# Shaping a nanobody against holo-[acyl-carrier-protein] synthase

The starting design is a 119-residue nanobody modelled against bacterial holo-[acyl-carrier-protein] synthase. All structures here are predictions, and every verdict on binding comes from scoring their interfaces, not from experiment.

Target: MTDKHQPLKPGNVVAHGLDVVDMADFTRLMNEQADDFLDRYFTRGELTTADEGGNRIERLASRFAIKEAVLKALGTGWGDGIAFTDVEVVSQRTGAPTVVLHRRLVAIADEQGIVRWLVSASHTTMVAMASVIALAS

Starting nanobody: QVQLVESGGGLVQAGGSLRLSCAASGIINKILLMGWYRQAPGKERELVAGIYTYLSKTYYADSVKGRFTISRDNAKNTVYLQMNSLKPEDTAVYYCAADLDMAFIPDYWGQGTQVTVSS

In silico complex, binder last:
């Protein structure tokens, strides 16, 4: 019997994060902040990608939820000298999101053995939601 | 420019309650996070509770979960910390703080209010 015939087991999951963003709250934030404050939430690349299609607010809300979910999975954020832009959401060729970490978050992820992220996000008119799974090699 | 003014500190016996208030004024529409930090004698300042000013999201340090509640009155631009079941270990100067850039490092601090919990 070879290992190829054994059922696959989850063995490399290090952490999971989940976040929900209220769309009414997020829309108010986007309407009340000047455009130059968006750089505090999002990288230039994220803003450029959101501007290229419809549903800008929903796309940004989903990215916000992804960033929060990643920080929860890492167990960090509040009080640790981490900027929200240290989690960057990028689109893969399929259109599916993934994340790139920056600055101190790179070391934090490396210390936990994280080499890959699985990211899923969705929204309604009421909420944006994201789930992330951190994987070891 | 943001100004933060705390009130509500004092002396209370263990098991008692206090409610701290933090009134914000100035360019308050740019505040993205508000929170309460505390510093006990000989210790570093630590985050106790935080709230997103535009989102219905809060954070609590493990040492205060279930005992402390942070809330915000948008009409008065005031953040509250309801502290219940107080312990001598909660004795500290409590600071209101505001963060404008989501760096999770406050840009503005209040002057602090003393909370003393006697056994």
């Amino acid at each position: 019997m070879t290992d190829k015939h054994q059922p696959l087991k989850p063995g490399n999951v290090v952490a999971h994060g989940l976040d929900v963003v209220d769309m009414a709250d997020f829309t108010r934030l986007m309407n009340e902040q000047a455009d130059d404050f968006l750089d505090r939430y999002f990288t230039r690349g994220e803003l450029t990608t959101a501007d290229e299609g419809g549903n800008r607010i929903e796309r940004l809300a989903s990215r916000f939820a992804i960033k929060e979910a990643v920080l929860k999975a890492l167990g960090t954020g509040w009080g640790d000298g981490i900027a929200f832009t240290d989690v960057e959401v990028v689109s893969q060729r399929t259109g599916a999101p993934t994340v790139v970490l920056h600055r101190r978050l790179v070391a934090i992820a490396d210390e936990q053995g994280i080499v890959r992220w699985l990211v899923s996000a969705s929204h309604t008119t009421m909420v944006a939601m994201a789930s992330v799974i951190a994987l070891a090699s | 420019q943001v100004q933060l003014v705390e009130s509500g500190g004092g002396l209370v016996q263990a098991g008692g309650s206090l409610r701290l208030s933090c009134a914000a004024s100035g360019i308050i529409n740019k505040i993205l996070l508000m929170g309460w930090y505390r510093q006990a004698p000989g210790k570093e300042r630590e985050l106790v509770a935080g709230i997103y000013t535009y989102l219905s999201k809060t954070y609590y340090a493990d040492s205060v979960k279930g005992r402390f509640t942070i809330s915000r009155d948008n009409a008065k631009n005031t953040v509250y910390l309801q502290m219940n079941s107080l312990k001598p270990e909660d004795t500290a100067v409590y600071y209101c703080a505001a963060d404008l850039d989501m760096a999770f490092i406050p840009d503005y601090w209040g002057q602090g209010t003393q909370v003393t919990v006697s056994s």

Both chains are numbered sequentially, without an antibody numbering scheme. The nanobody's CDR1 touches the target's helical Gln33 and Tyr41. CDR2 lies against target Asp25, Leu29 and Phe64, with polar links to Asp19 and Glu68. CDR3 reaches from target Arg40 to the loop bearing Trp78, a side chain contacted by all three CDRs and the framework.

Every replacement is in the nanobody, and each variant is built on and compared with the best design so far, the incumbent.

## Leu32→Gly, Tyr52→Ser and Ser56→Phe

In CDR1, Leu32 rests on target Tyr41. In CDR2, Tyr52 meets target Phe64 and Trp78 and hydrogen-bonds to Glu68, while Ser56 bonds to target Asp25.

The variant scores below the incumbent and has no reliable placement. Removing two large side chains and a hydroxyl at position 56 plausibly sacrifices both packing and hydrogen bonds.

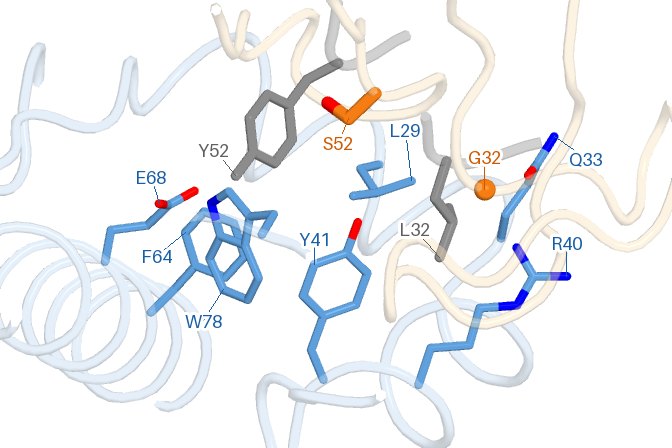
Tyr52→Ser and Leu32→Gly near target Tyr41, Phe64, Glu68 and Trp78, with old side chains gray, new ones orange and target residues blue. Dashes in these pictures mark polar contacts in a single prediction; the text goes by what most predictions agree on, which may be fewer bonds.

## Leu55→His and Ile105→Tyr

Leu55 of CDR2 lies against target Asp25 and Phe64, and Ile105 of CDR3 against target Gly81.

Computed binding goes down sharply, and the pose is uncertain. Polar histidine may suit the surface around Phe64 poorly, although the bulky tyrosine could also be responsible.

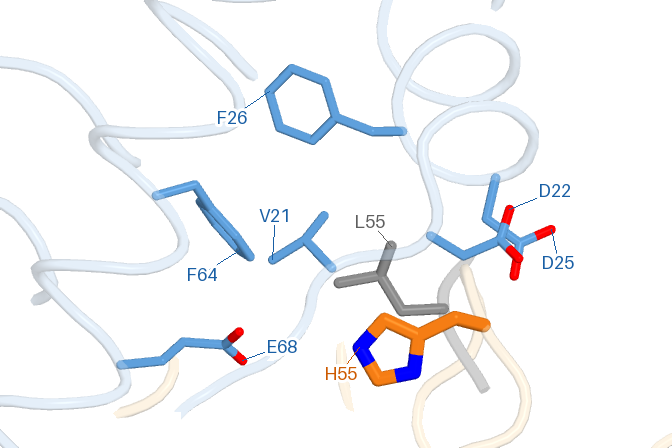
Leu55→His beside target Asp25, Phe26 and Phe64.

## Leu55→Phe and Asp101→Asn

Leu55, on target Asp25 and Phe64, now becomes phenylalanine, while CDR3's Asp101, against target Arg40, loses its charge.

This pair is expected to enhance affinity and becomes the incumbent. Phe55 keeps both contacts and adds target Phe26 and Leu29, and Asn101 stays on Arg40. Fuller hydrophobic packing probably outweighs the hydrogen bonds lost from nanobody Ser56 and Met102, though neither replacement is tested alone.

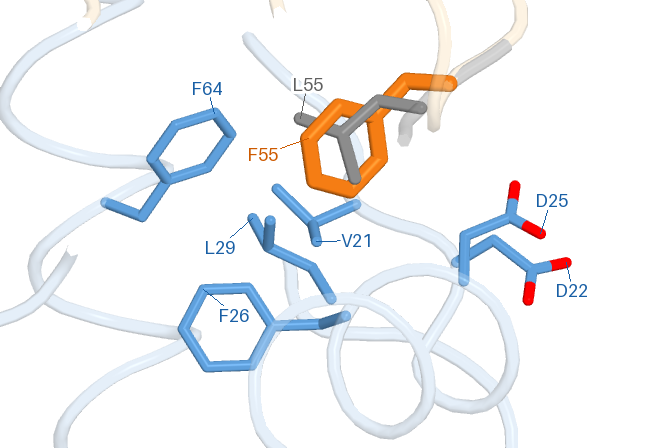
Leu55→Phe among target Asp25, Phe26, Leu29 and Phe64.

## Asn29→Thr, Gly50→Trp and Tyr59→Trp

Asn29 of CDR1 makes a backbone hydrogen bond with target Gln33. In CDR2, Gly50 grazes target Trp78 and Tyr59 packs against it.

The score is essentially unchanged, so the incumbent stays. Thr29 preserves the bond, Trp50 takes up Trp78, and Trp59 contacts target Gly77. Nanobody Leu33 and Tyr52 lose Trp78, suggesting that packing is merely redistributed.

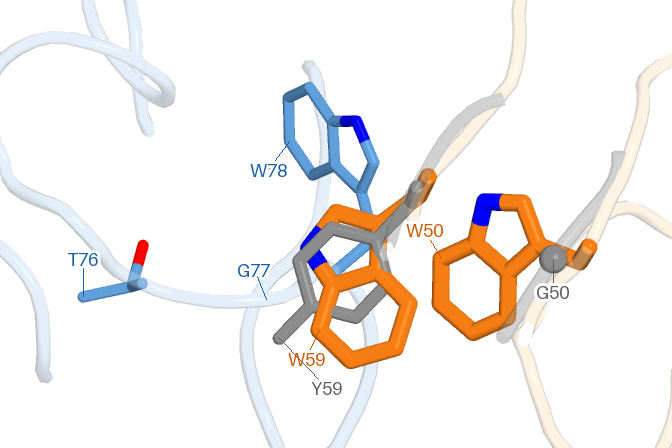
Tyr59→Trp and Gly50→Trp by target Thr76, Gly77 and Trp78.

## Ala103→Lys and Phe104→Ile

Within CDR3, Ala103 brushes target Ile82, and Phe104 lies on target Trp78 and Phe84.

Computed binding holds about level, and the incumbent is retained. Lys103 approaches the like-charged target Arg40, and Ile104 touches only target Gly81. Both changes look unfavorable, so the contacts do not explain this tolerance.

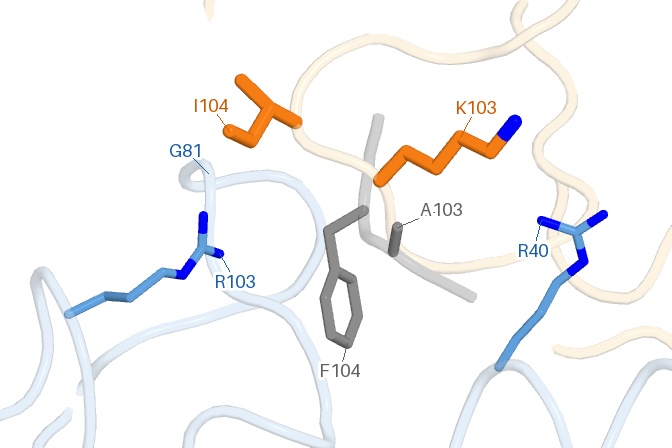
Phe104→Ile and Ala103→Lys near target Arg40, Gly81 and Arg103, with the old binder overlaid on the new pose.

## Ile51→Leu, Lys57→Val and Ala103→Ile

CDR2's Lys57 forms a salt bridge with target Asp19 and bonds to the Val20 backbone, though it sits near target Lys72. Ile51 and Ala103 only skim target Trp78 and Ile82, respectively.

By the score, this variant is inferior. Leu51 and Ile103 remain marginal, while Val57 makes no lasting contact. The likely cost is lysine's long, charged reach to the target strand.

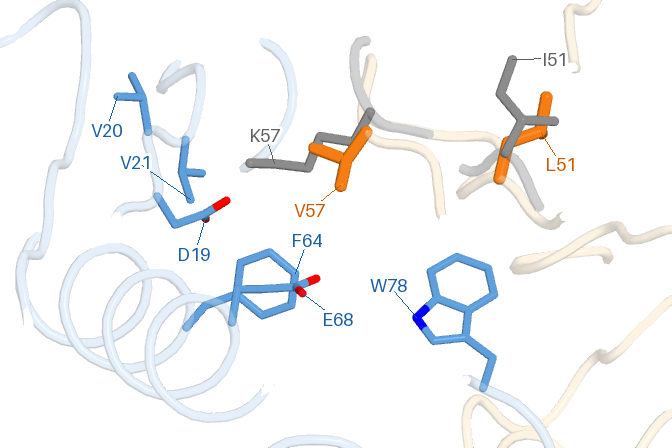
Lys57→Val and Ile51→Leu with target Asp19, Val20 and Trp78.

## Phe55→Leu, Asn101→Asp and Met102→Leu

Phe55 covers target Asp25, Phe26, Leu29 and Phe64, and Asn101 touches target Arg40; both revert to their starting identities. Met102 of CDR3 rests on target Tyr41.

The combination is expected to reduce affinity. Asp101 keeps Arg40 and Leu102 touches both Arg40 and Tyr41, but Leu55 misses Leu29, and nanobody Tyr54 loses target Arg28 packing and its Glu32 contacts. This suggests that the larger ring helps seat CDR2.

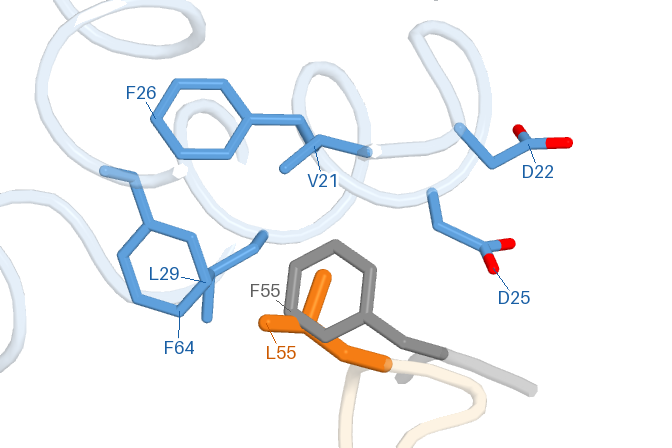
Phe55→Leu beside target Asp25, Phe26, Leu29 and Phe64.

## Leu33→Ile, Leu100→Val and Met102→Phe

CDR1's Leu33 packs against target Trp78, CDR3's Leu100 has no persistent partner, and Met102 touches target Tyr41.

Computed binding goes up substantially, making this the incumbent. Ile33 keeps Trp78 and Val100 remains out of contact, while Phe102 spreads across target Gln33, Asp36, Phe37 and Arg40. Nanobody Tyr37 also gains Trp78, and Tyr59 bonds to target Glu68. The broad ring on a helical surface is a plausible contributor, but the gain belongs to all three replacements together.

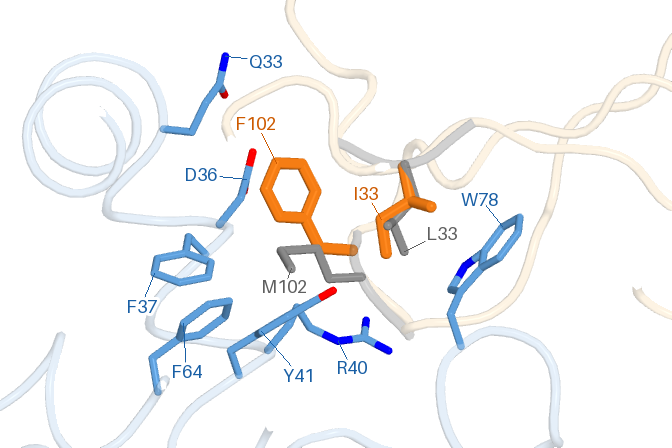
Met102→Phe and Leu33→Ile with target Gln33, Asp36, Phe37, Arg40 and Trp78.

## Leu32→Val and Pro106→Ile

Leu32 spans target Leu29 and Tyr41, and CDR3's Pro106 sits against target Trp78.

The variant scores far below the incumbent. Val32 only grazes target Gln33, Ile106 has no steady partner, and nanobody Tyr52 and Lys57 lose target Phe64. Valine may be too short, and losing proline may loosen CDR3.

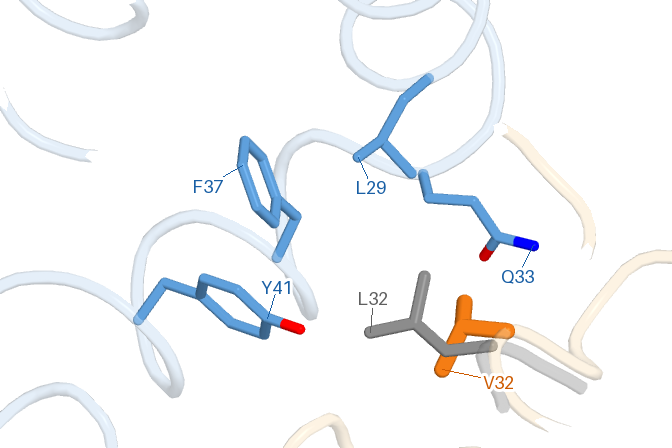
Leu32→Val near target Leu29, Gln33, Phe37 and Tyr41.

## Asn29→Ser, Phe55→Leu and Ile105→Ser

Asn29 bonds to target Gln33, Phe55 fills the patch around target Phe26, and Ile105 lightly touches target Trp78 and Gly81.

A large reduction in affinity is predicted. Ser29 loses the bond, Leu55 misses Phe26, and Ser105 loses contact. Nanobody Ser56 regains its bonds to target Asp25, apparently without offsetting the thinner packing.

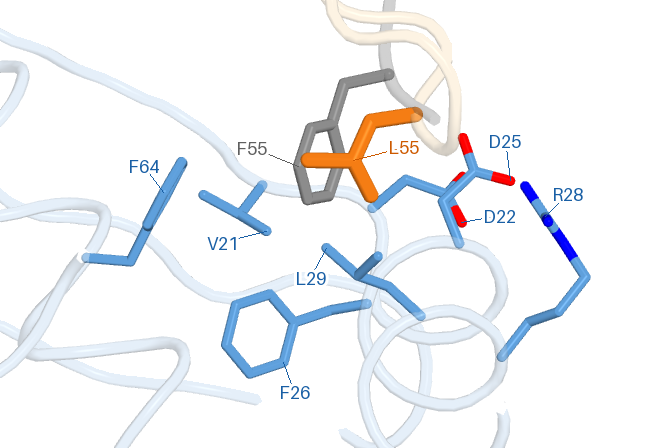
Phe55→Leu with target Asp25, Phe26, Arg28, Leu29 and Phe64.

## Ile33→Val, Tyr52→Phe and Phe102→Leu

Ile33 contacts target Trp78, Tyr52 pairs with target Phe64 and Glu68, and Phe102 covers target Gln33, Asp36, Phe37 and Arg40.

This variant is markedly inferior by the score. Val33 loses its partner, Phe52 meets target Phe84 instead, and Leu102 touches target Ala83. Nanobody Lys30 also loses its salt bridge to target Asp36. Trimming three contacts at once, including the hydroxyl that bonds to Glu68, seems to rearrange the interface.

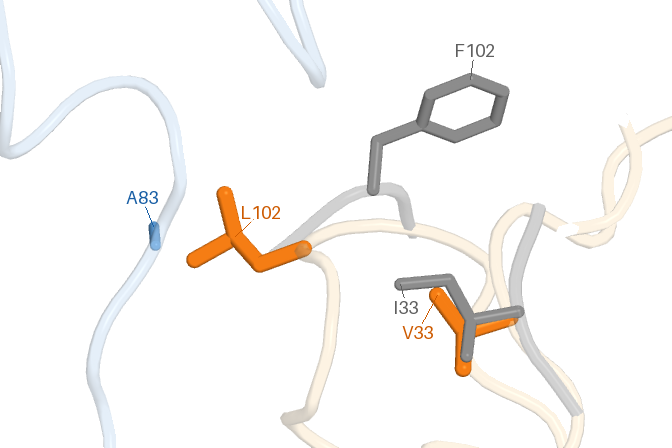
Phe102→Leu and Ile33→Val with target Ala83, the old binder superposed on the new pose.

## Phe55→Arg, Tyr59→Gly and Ala97→Leu

Phe55 occupies the patch of target Phe26, Leu29 and Phe64. Tyr59 bonds to target Glu68 and packs against Gly77 and Trp78, which CDR3's Ala97 just reaches.

Computed binding falls steeply, with no dependable pose. Arginine probably fits the largely hydrophobic patch badly despite nearby target Asp25, and glycine offers neither tyrosine's ring nor its hydroxyl.

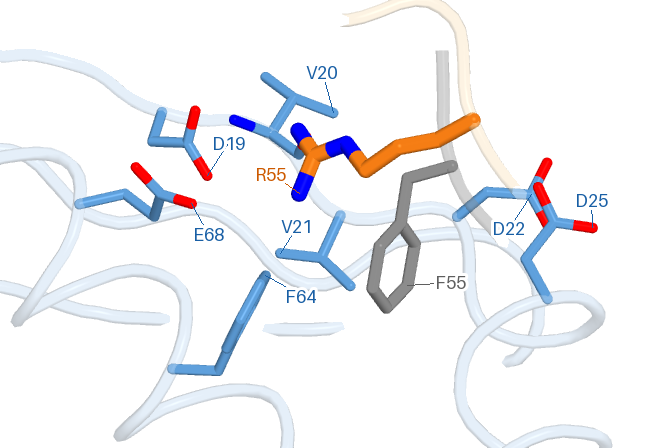
Phe55→Arg near target Asp22, Asp25, Phe64 and Glu68.

## Tyr54→Asp and Phe55→Gly

Tyr54 lies along target Arg28, Leu29, Glu32 and Gln33, hydrogen-bonding to Arg28 and Glu32. Its neighbor Phe55 extends the packing to target Phe26 and Phe64.

The pair scores well below the incumbent, and its placement is unresolved. CDR2 presumably loses much of its grip with both rings gone, and aspartate may be repelled by Glu32.

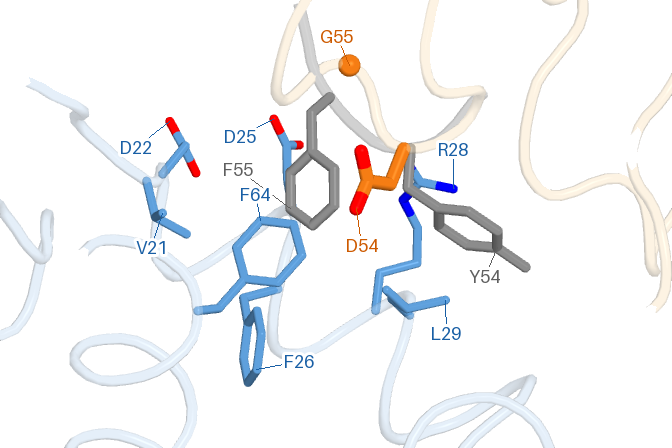
Tyr54→Asp and Phe55→Gly by target Phe26, Arg28, Leu29 and Phe64, with the variant overlaid on the earlier design's pose.

## Lys57→Tyr and Ala103→Tyr

Lys57 links to target Asp19 and Val20 and packs against Val21 and Phe64. Ala103 skims target Arg40 and Ile82.

These replacements are expected to reduce affinity greatly. Tyr57 hydrogen-bonds to Asp19 and touches target Glu68, whose bond to nanobody Tyr59 disappears; Tyr103 meets target Ala83. As with valine, losing the charge at position 57 may be costly, although both variants also alter position 103.

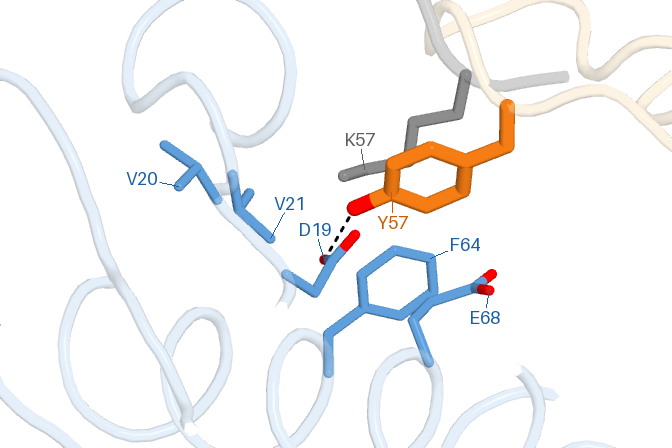
Lys57→Tyr with target Asp19, Val20, Phe64 and Glu68.

## Asn29→His, Ala97→Leu and Pro106→Gln

Asn29 bonds to target Gln33, while Ala97 grazes target Trp78 and Pro106 packs against it.

The score drops far below the incumbent's. His29 retains the backbone bond, but Leu97 and Gln106 both lose Trp78, as do nanobody Tyr37 and Asp99. Although nanobody Tyr52 gains that contact, disruption around the tryptophan is the likeliest cause.

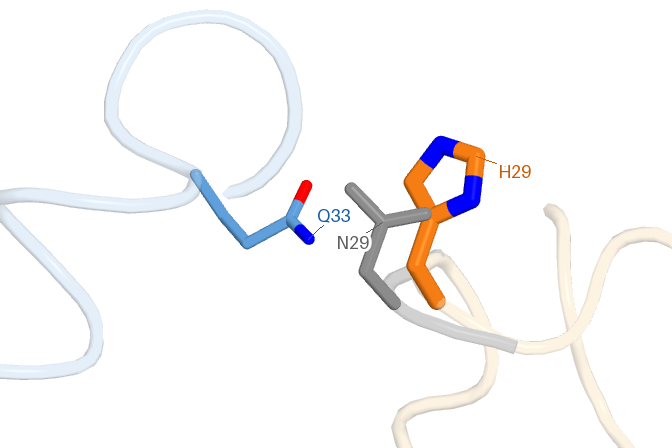
Asn29→His beside target Gln33.

## Ile33→Tyr, Tyr59→Ser and Phe102→Leu

Ile33 and Tyr59 both contact target Trp78, with Tyr59 also touching Gly77 and bonding to Glu68. Phe102 lies across the target surface from Gln33 to Arg40.

Computed binding goes down considerably. Tyr33 keeps Trp78, but Ser59 scarcely reaches it and loses Glu68, while Leu102 turns to target Tyr41 and Phe84. One added ring apparently cannot replace the two removed.

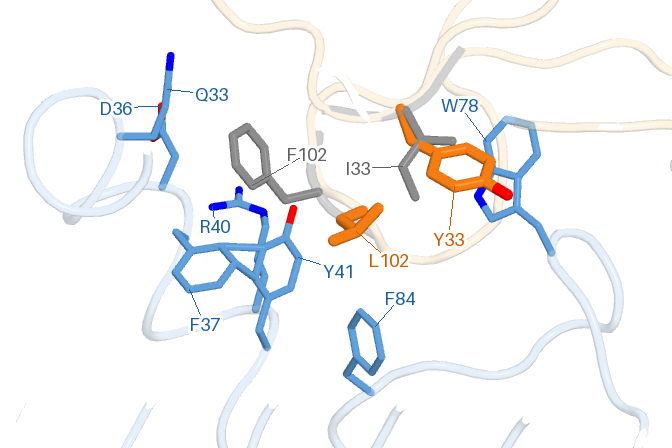
Phe102→Leu and Ile33→Tyr among target Phe37, Arg40, Tyr41, Trp78 and Phe84.

## Asn29→Tyr and Tyr54→His

Asn29 bonds to target Gln33, and Tyr54 runs along target Arg28, Leu29, Glu32 and Gln33.

The variant is much inferior by the score, and the pose shifts. Tyr29 only brushes target Phe37. His54 keeps Leu29 and the backbone bond to Arg28 and gains Phe37, but loses Glu32 and Gln33. Nanobody Lys30 trades its salt bridge with target Asp36 for a position near Arg40, suggesting a poorer charge match.

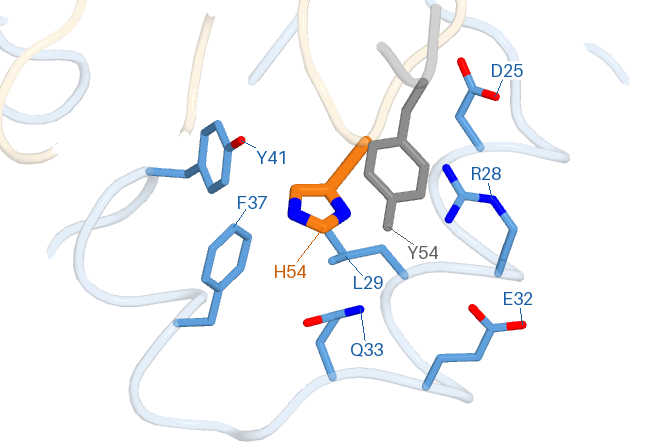
Tyr54→His with target Arg28, Leu29, Glu32, Gln33 and Phe37.

## The resulting design

The best design carries Leu33→Ile, Leu55→Phe, Leu100→Val, Asp101→Asn and Met102→Phe. It scores far above the start, and its interface is predicted with confidence.

Final nanobody: QVQLVESGGGLVQAGGSLRLSCAASGIINKILIMGWYRQAPGKERELVAGIYTYFSKTYYADSVKGRFTISRDNAKNTVYLQMNSLKPEDTAVYYCAADVNFAFIPDYWGQGTQVTVSS

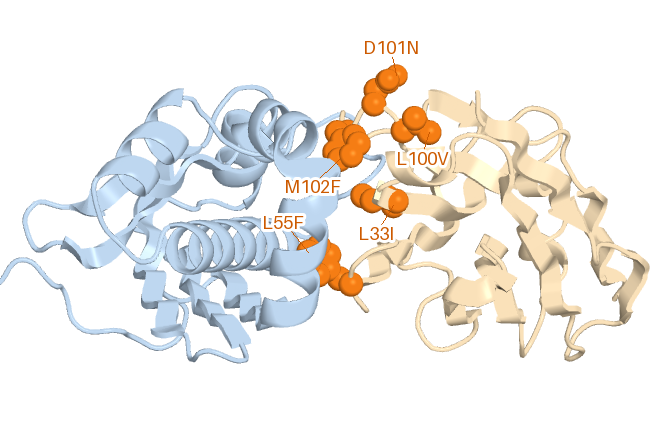
The whole final complex, with the target pale blue, the binder pale orange and side chains that differ from the start as orange spheres.

## What the predictions favor

Since replacements always come in groups, each preference is an inference. The predictions favor aromatic side chains on the target's helices: nanobody Phe55 against Phe26, Leu29 and Phe64, Tyr54 along Arg28 to Gln33, and Phe102 over Phe37 and Arg40. Nanobody Leu32 supplies aliphatic reach to target Leu29 and Tyr41.

Target Trp78 is best enclosed, here by nanobody Ile33, Tyr37, Leu47, Tyr59, Asp99, Phe104 and Pro106. There is some latitude, since variants bearing Trp59 or Ile104 score level with an earlier incumbent.

Around this packing, the models favor nanobody lysines at 57 and 30 opposite target Asp19 and Asp36, and tyrosine hydroxyls at 52 and 59 for target Glu68. The changes to avoid are smaller or polar residues at 55, leucine at 102, shortening residue 32 or 33, removing the rings at 52, 54 or 59, and giving up Lys57 or Pro106.